Interviewer: The target is (+)-neomenthol dehydrogenase from rosids, and the binder is a nanobody, numbered sequentially rather than by an antibody scheme.

The target sequence is: MQPSGDQVWAEIGTQNYEMAEQCVKTNYYGARGMAEALAPLLQLSDSPRIVNVTSVLGLLKNIPNEWAKGLLDDVENLNEDRLDEVLNEFLKDFKEDLLESKGWPTYLSAYVVAKAAMSAYTRILAKKYPSFRVNCLCPGYCKTDITTNTGVFTAAEGAENAVRLALLSDGGPSGCFFYQKQKLPCF

The starting nanobody is: QVQLVESVGGLVQPGDSLRLSCAASGPHFKFLNFAWFRQVPGKEREFVSHIDQVGFTNYADSVEGRFTISRDSAKRTVYLQMNTLAPEDTAAYYCAASPPFLGGPDRPEEYDSWGQGTLVTVSS

Predicted structure:
Amino acid sequence: MQPSGDQVWAEIGTQNYEMAEQCVKTNYYGARGMAEALAPLLQLSDSPRIVNVTSVLGLLKNIPNEWAKGLLDDVENLNEDRLDEVLNEFLKDFKEDLLESKGWPTYLSAYVVAKAAMSAYTRILAKKYPSFRVNCLCPGYCKTDITTNTGVFTAAEGAENAVRLALLSDGGPSGCFFYQKQKLPCF
Amino acid sequence: QVQLVESVGGLVQPGDSLRLSCAASGPHFKFLNFAWFRQVPGKEREFVSHIDQVGFTNYADSVEGRFTISRDSAKRTVYLQMNTLAPEDTAAYYCAASPPFLGGPDRPEEYDSWGQGTLVTVSS
């Protein structure tokens, strides 16, 4: 029996409350804290840009809970307090072993929910700062070719995609979800 | 444990088409990345194609335009449609699967589960 198949994926899919809490902190609250701290300085820029790192795993179709999905998709009424409400309910239901019965993801659950919150937060920021270009990006797979004949950046494709969004013209998209080089039609 | 079983390959003539399938048993099919690799004896395993959890695909330059990877969640199966086959496509074809990863889809070390392989021979 190969130990790398079911054994590895079972271990990756296994999560406890402490891991879920840390995942939400790292993947959502950490990024939010950074954006909150830097936004006043970005307002001084002629061309302010924010690129939040998210994941296609956090697309709303991966969240069966209709209350959470509806709240996260309601851009008009979405704010940080509503995001906190979703995340707190998720963590509460996680702790009480109610993820499946309450319609939460049951595999990579905290990561999915945290990244969905990060994508929603991008929409909040774009609305709050209309003069910024604020987008989120799932960088996809990285190429490891450092250079071919020059010293120019050949970093992972994810880094190149982030740089492209950071260098958007003033009339470029904002409040959008990008996967690699493509703008997705929905969150 | 995810187990991958490729369909029987075959012997075909240049220009023919062949469709391979890879049945995946085990949990979490919708969260898995799937890929096809191929190997000629004495050479390293070569990337053929990849499909991610949301249906985005990547192809090796040598097969782009001729091969199509797809997945069917209801049947828990991944397919490789191979059109316009040429003798250089002769190889053992392997289905591979992995949970989400950040490295490249063309790196065999990113994949945790592998099928046993199936031989495709394109006669000259």
């Amino acid at each position: 029996m190969q130990p790398s198949g079911d054994q590895v994926w079972a271990e990756i899919g296994t999560q406890n409350y402490e891991m879920a809490e840390q995942c939400v902190k790292t993947n959502y609250y950490g990024a939010r804290g950074m954006a909150e701290a830097l936004a006043p300085l970005l307002q001084l820029s002629d061309s302010p840009r924010i690129v939040n790192v998210t994941s296609v795993l956090g697309l709303l179709k991966n969240i069966p809970n209709e209350w959470a999905k509806g709240l996260l998709d309601d851009v008009e009424n979405l704010n940080e307090d509503r995001l906190d409400e979703v995340l707190n309910e998720f963590l509460k239901d996680f702790k009480e072993d109610l993820l499946e019965s309450k319609g939460w993801p049951t595999y990579l659950s905290a990561y999915v929910v945290a990244k969905a919150a990060m994508s929603a937060y991008t929409r909040i920021l774009a609305k709050k700062y209309p003069s910024f270009r604020v987008n989120c990006l799932c960088p996809g797979y990285c190429k490891t070719d450092i250079t071919t004949n020059t010293g120019v950046f050949t970093a992972a494709e994810g880094a190149e995609n982030a740089v492209r969004l950071a260098l958007l013209s003033d009339g470029g998209p904002s409040g959008c979800f990008f996967y690699q080089k493509q703008k997705l039609p929905c969150f | 444990q995810v187990q991958l079983v490729e369909s029987v390959g075959g012997l075909v003539q240049p220009g023919d088409s062949l469709r391979l399938s890879c049945a995946a048993s085990g949990p979490h099919f919708k969260f898995l990345n799937f890929a096809w690799f191929r190997q000629v004896p004495g050479k390293e395993r070569e990337f053929v194609s990849h499909i991610d959890q949301v249906g985005f695909t990547n192809y090796a330059d040598s097969v782009e335009g001729r091969f199509t990877i797809s997945r069917d969640s209801a049947k828990r199966t991944v397919y490789l449609q191979m059109n316009t086959l040429a003798p250089e496509d002769t190889a053992a074809y392997y289905c591979a699967a992995s949970p989400p990863f950040l490295g490249g889809p063309d790196r065999p070390e990113e994949y945790d589960s592998w099928g046993q392989g199936t031989l495709v021979t394109v006669s000259s």

What is the site like?

Designer: Its helices and loops expose aromatic and aliphatic side chains, including target Trp9, Leu57, Tyr107, Leu108, Tyr141 and Tyr179. All three of the nanobody's binding loops, the CDRs, reach it. Structures and binding effects alike are computed, not measured, and may be mistaken.

Interviewer: How does the nanobody fare with Leu32→Tyr in CDR1, plus Phe56→Tyr and Asn58→Ser in CDR2?

Designer: That mutant is a poorer predicted binder than the start. Of the original residues, only Phe56 has a steady contact, against target Tyr179. The mutant cannot be placed reliably, so the cause is unclear.

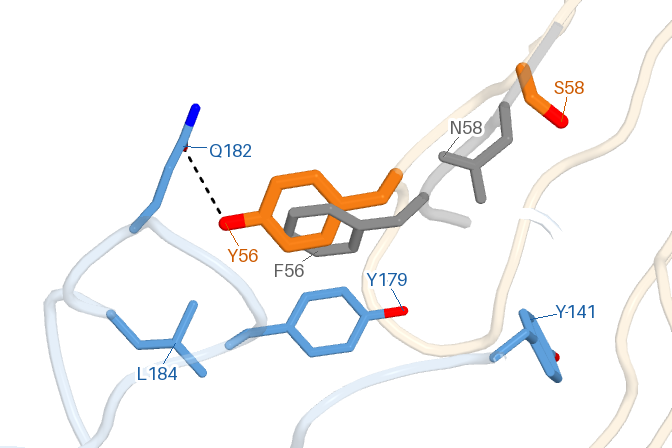
Phe56→Tyr and Asn58→Ser are shown with target Tyr141 and Tyr179, with old side chains gray, new ones orange and target residues blue. Each close-up shows one of several predicted models, with close polar atoms joined by dashes; the text counts only contacts that most of the models share.

Interviewer: What about Pro99→Phe and Asp112→Ala in CDR3?

Designer: The pair is computed to be unfavorable. Pro99 rests on target Trp9, which Asp112 only grazes. Losing proline's rigid ring might disturb the loop, but the new geometry is uncertain and neither replacement can be singled out.

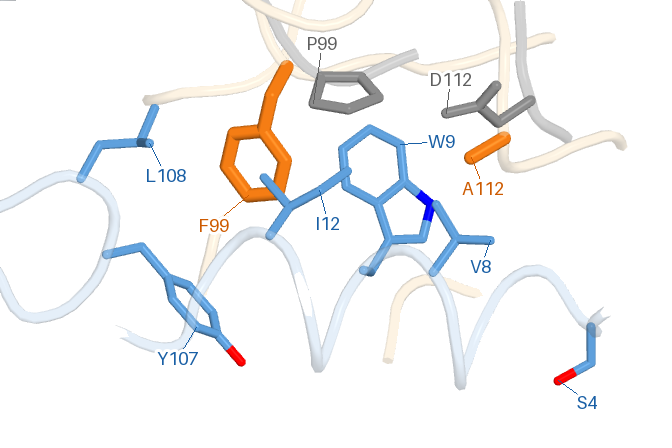
Pro99→Phe and Asp112→Ala appear with target Val8, Trp9 and Ile12.

Interviewer: And Leu32→Tyr with Gln53→Leu in CDR2?

Designer: Predicted binding is about unchanged, so the start is kept. Gln53 lies against target Leu57, a plausible partner for leucine too, but there is no dependable structure to show the new contacts.

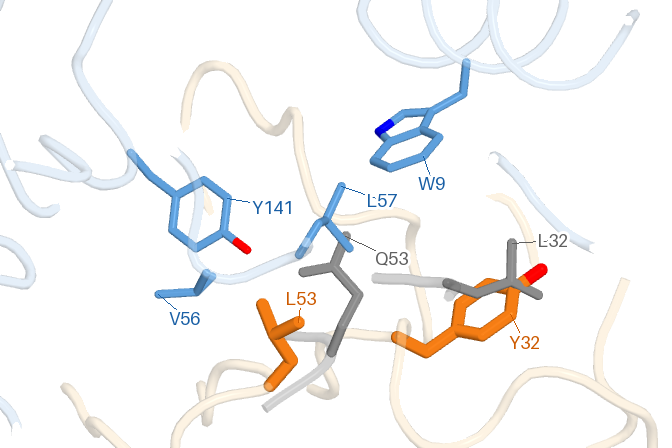
Gln53→Leu and Leu32→Tyr are drawn with target Trp9 and Leu57.

Interviewer: Suppose Gln53→Leu comes with Phe56→Arg instead.

Designer: This gives a poorer predicted binder. The originals contact target Leu57 and Tyr179, respectively. A flexible, charged arginine may substitute badly for a ring beside Tyr179, though the mutant's placement is too uncertain to tell.

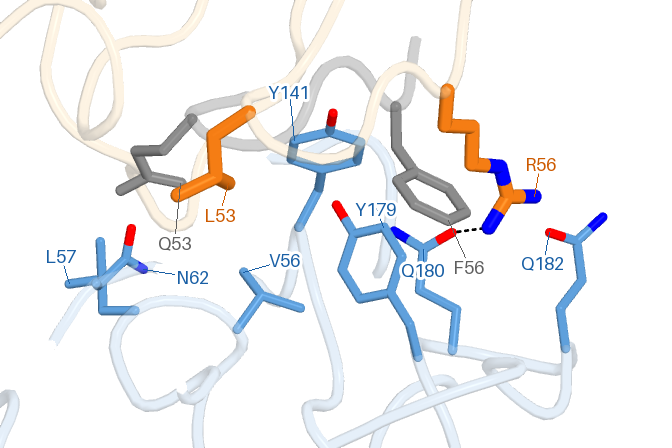
Phe56→Arg and Gln53→Leu are shown with target Leu57 and Tyr179.

Interviewer: What do Leu102→Ile and Gly103→Ala do in CDR3?

Designer: They are computed to be favorable, making this the best design so far. Ile102 packs against target Tyr141, which leucine only brushes. Ala103 keeps glycine's light touch on Tyr141 and also grazes target Cys142. The nanobody shifts, bringing its Phe101 onto target Trp9. Both new residues restrict the backbone more, which may steady the loop.

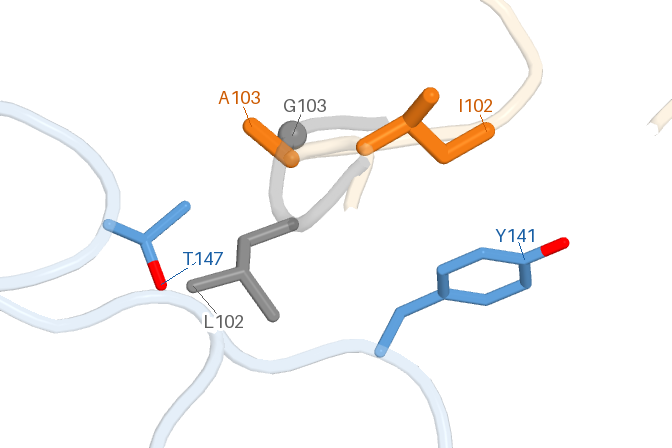
Gly103→Ala and Leu102→Ile appear with target Tyr141 and Thr147, the old binder overlaid on the new pose.

Interviewer: Building on that, what about Lys30→Asp in CDR1 with Asp112→Ala?

Designer: The mutant is a better predicted binder, and both replacements carry forward. Position 30 gives up faint contacts with target Lys61 and Asn62, perhaps easing repulsion between the lysines. Ala112 settles against target Val8 and Trp9, where aspartate has no lasting contact; a methyl group plausibly suits that nonpolar patch. As the pose shifts, binder Val2 and Leu32 meet Trp9, Phe101 leaves it, and Pro99 reaches target Ile12.

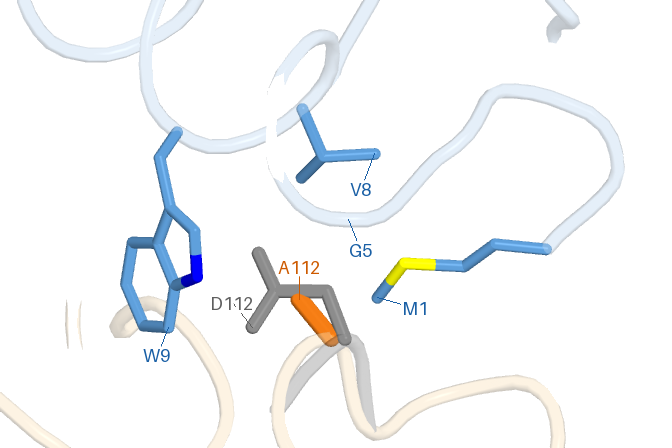
Asp112→Ala appears with target Val8 and Trp9, the old binder overlaid on the new pose.

Interviewer: How do Phe101→Lys and Ala103→Tyr compare with that design?

Designer: They are computed to be strongly unfavorable. Phe101 nestles among target Leu57, Leu108 and Tyr111, whereas lysine merely skims Tyr141. Tyr103 loses even alanine's slight contacts. Taking a ring out of a hydrophobic cluster probably contributes.

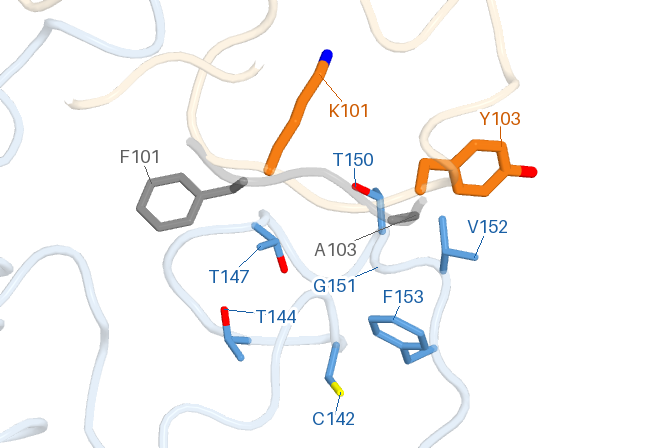
Phe101→Lys and Ala103→Tyr are drawn with target Cys142, Thr147 and Phe153.

Interviewer: And Leu32→Tyr with Asp52→Gly in CDR2?

Designer: A poorer predicted binder results. Either residue at 32 contacts target Trp9. Asp52, however, both packs against target Tyr179 and hydrogen-bonds to it, while glycine only grazes Tyr141. That lost polar contact is a likely cost.

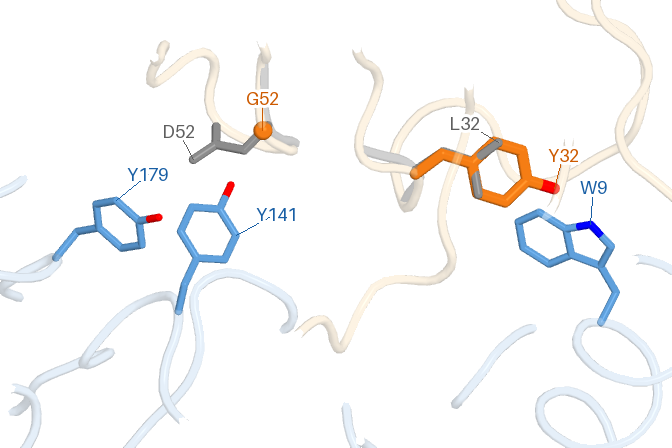
Asp52→Gly and Leu32→Tyr are shown with target Trp9, Tyr141 and Tyr179.

Interviewer: What happens with Glu109→Leu and Ala112→Ile in CDR3?

Designer: Together they are computed to be unfavorable. Position 109 makes no stable contact either way. Ile112 keeps target Val8 and Trp9 and adds Gly5, so the contacts don't explain the decline. Touching more of the target is no guarantee of improvement.

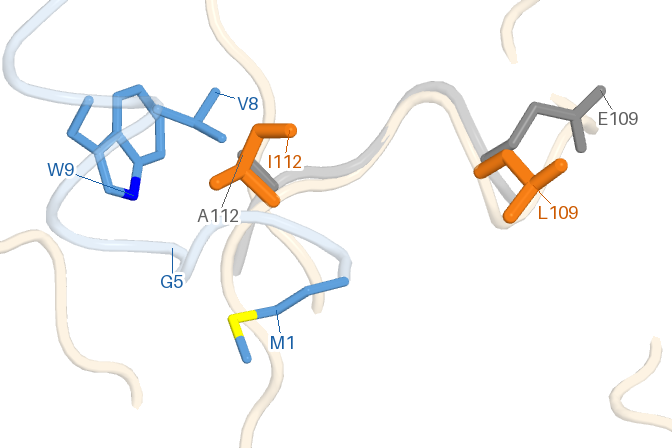
Ala112→Ile and Glu109→Leu appear with target Gly5, Val8 and Trp9.

Interviewer: What about Phe31→Ala in CDR1, alongside Phe56→Tyr?

Designer: That is a far poorer predicted binder. Phe31 spans target Leu57, Asn62, Tyr107 and Val112, while Phe56 lies on Tyr179 and Gln182. Alanine is presumably too small to fill the ring's place, but no trustworthy pose emerges, and the tyrosine may share the blame.

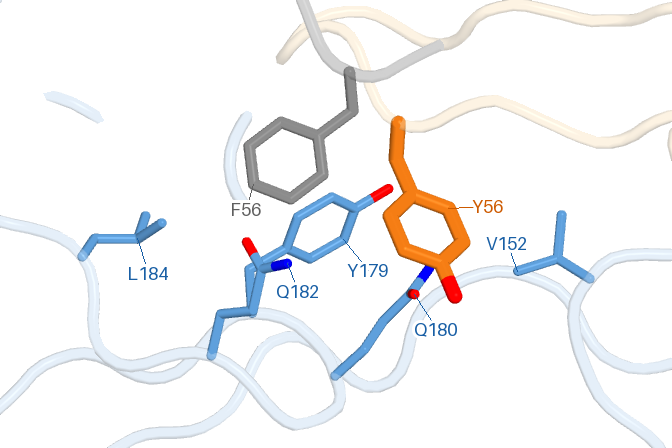
Phe56→Tyr is drawn with target Tyr179, Gln180 and Gln182.

Interviewer: And Leu32→Thr with Phe56→Met?

Designer: The pair is computed to be roughly neutral and is not adopted. Thr32 still meets target Trp9, and Met56 preserves the contacts with target Tyr179 and Gln182. A flexible hydrophobic chain seems able to stand in for the ring here.

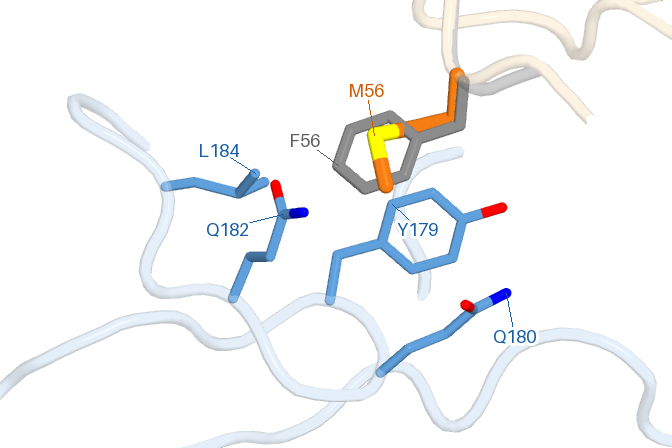
Phe56→Met is shown with target Tyr179 and Gln182.

Interviewer: How about Phe56→Tyr and Asn58→Met, with Ala97→Gly in CDR3?

Designer: This mutant is a poorer predicted binder. Tyr56 stays on target Tyr179 and trades Gln182 for Gln180, gaining a hydrogen bond there. Met58 forfeits asparagine's hydrogen bond to target Tyr141, and position 97 still just brushes Trp9. The lost bond, or a loop loosened by glycine, may outweigh the gain.

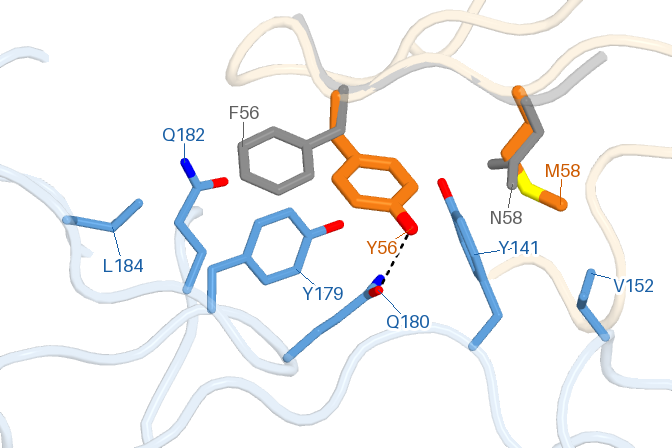
Phe56→Tyr and Asn58→Met appear with target Tyr141, Tyr179 and Gln180.

Interviewer: What if Phe56→Met accompanies the reversions Ala103→Gly and Ala112→Asp?

Designer: The combination is computed to be unfavorable. Met56 keeps target Tyr179 but loses Gln182, Gly103 no longer grazes Cys142, and Asp112 leaves Val8 and Trp9. The nanobody moves, parting its Val2 and Leu32 from Trp9 and its Pro99 from Ile12. Those are the contacts that arrive with Ala112, suggesting that alanine supports that arrangement.

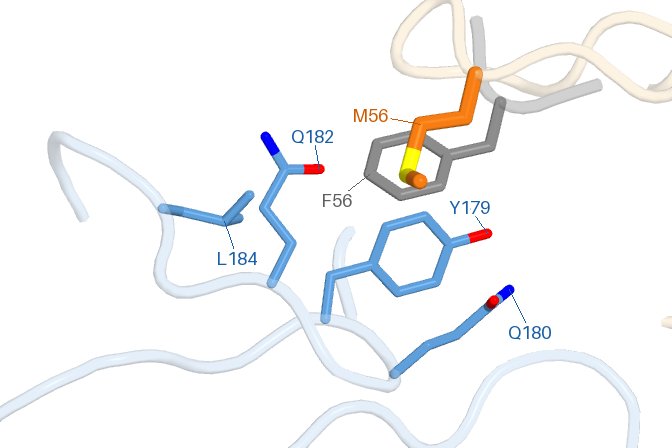
Phe56→Met is drawn with target Tyr179, Gln182 and Leu184.

Interviewer: What about His28→Leu in CDR1 and Tyr111→Ile in the binder's CDR3?

Designer: They make a much poorer predicted binder. Leucine contacts target Tyr107 as histidine does, and binder position 111 has no steady partner before or after. The pose changes, though, and binder Pro100 loses target Leu108. The direct contacts explain little; an altered loop shape is one possibility.

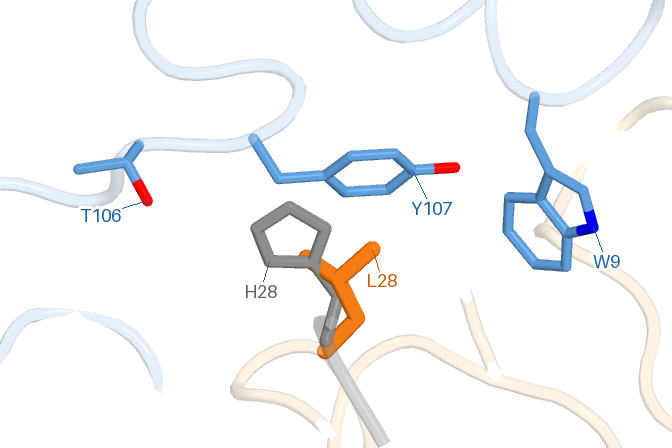
His28→Leu is shown with target Trp9, Thr106 and Tyr107.

Interviewer: And Ser98→Thr with Phe101→Tyr, both in CDR3?

Designer: These are computed to be highly unfavorable. Position 98 keeps its marginal contact with target Trp9. In a shifted pose, Tyr101 loses phenylalanine's packing against target Leu57, Leu108 and Tyr111, only skimming Ser55, Tyr111 and Tyr141. The cluster may not accommodate a hydroxyl, which is costly to bury without a partner.

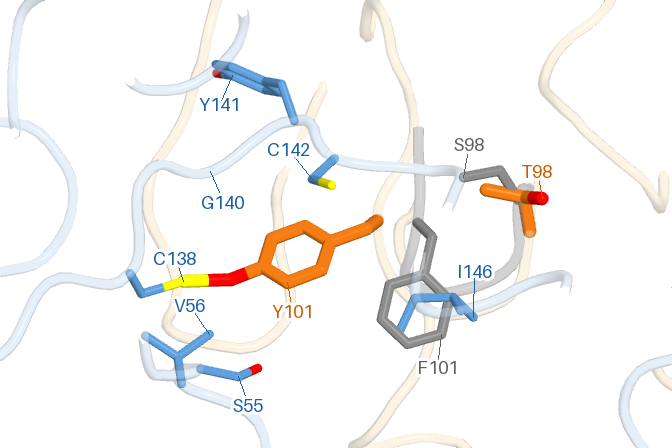
Phe101→Tyr and Ser98→Thr appear with target Ser55, Val56 and Tyr141.

Interviewer: What comes of Leu32→Tyr and Asn33→His in CDR1, with Gly55→Asp in CDR2?

Designer: The result is a better predicted binder than the best design so far, and all three are kept. Tyr32 retains target Trp9 and also reaches Tyr107. His33 lightly touches target Tyr141, where asparagine by now has no steady contact. Position 55 still has no partner, and binder Pro100 loses target Leu57. Bridging two aromatic rings may help, but the earlier Tyr32 mutants show no gain, so any benefit may depend on the accompanying replacements.

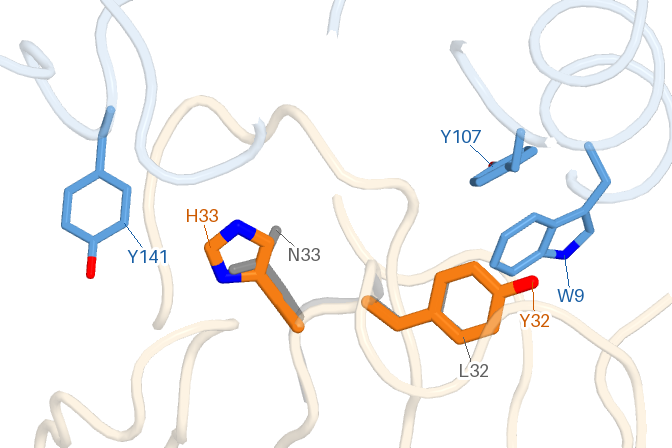
Leu32→Tyr and Asn33→His are drawn with target Trp9, Tyr107 and Tyr141.

Interviewer: Which design is best overall?

Designer: That one, carrying Lys30→Asp, Leu32→Tyr, Asn33→His, Gly55→Asp, Leu102→Ile, Gly103→Ala and Asp112→Ala. It is a far better predicted binder than the start, with an interface modelled at moderate confidence.

Its sequence is: QVQLVESVGGLVQPGDSLRLSCAASGPHFDFYHFAWFRQVPGKEREFVSHIDQVDFTNYADSVEGRFTISRDSAKRTVYLQMNTLAPEDTAAYYCAASPPFIAGPDRPEEYASWGQGTLVTVSS

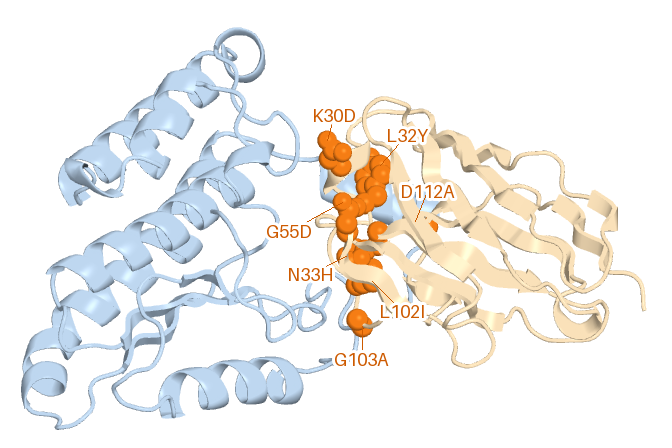
The whole final complex shows the target in pale blue and the binder in pale orange, with side chains that differ from the start as orange spheres.

Interviewer: So what does this target want from a binder?

Designer: The predictions favor hydrophobic packing supported by a few hydrogen bonds, though grouped replacements make each preference an inference. They favor phenylalanines at binder positions 31 and 101, around target Leu57. Target Trp9 is best served by Tyr32, Pro99 and a small, nonpolar Ala112. Target Tyr141 suits a branched Ile102 and a hydrogen-bonding Asn58, while target Tyr179 suits Asp52 as a polar partner and phenylalanine, or possibly methionine, at 56.

The predictions argue most strongly against mutants that shrink position 31, add charge or a hydroxyl at 101, or replace binder His28 and Tyr111 together. They also discourage removing the hydrogen bonds at 52 and 58, or putting aspartate or extra bulk at 112.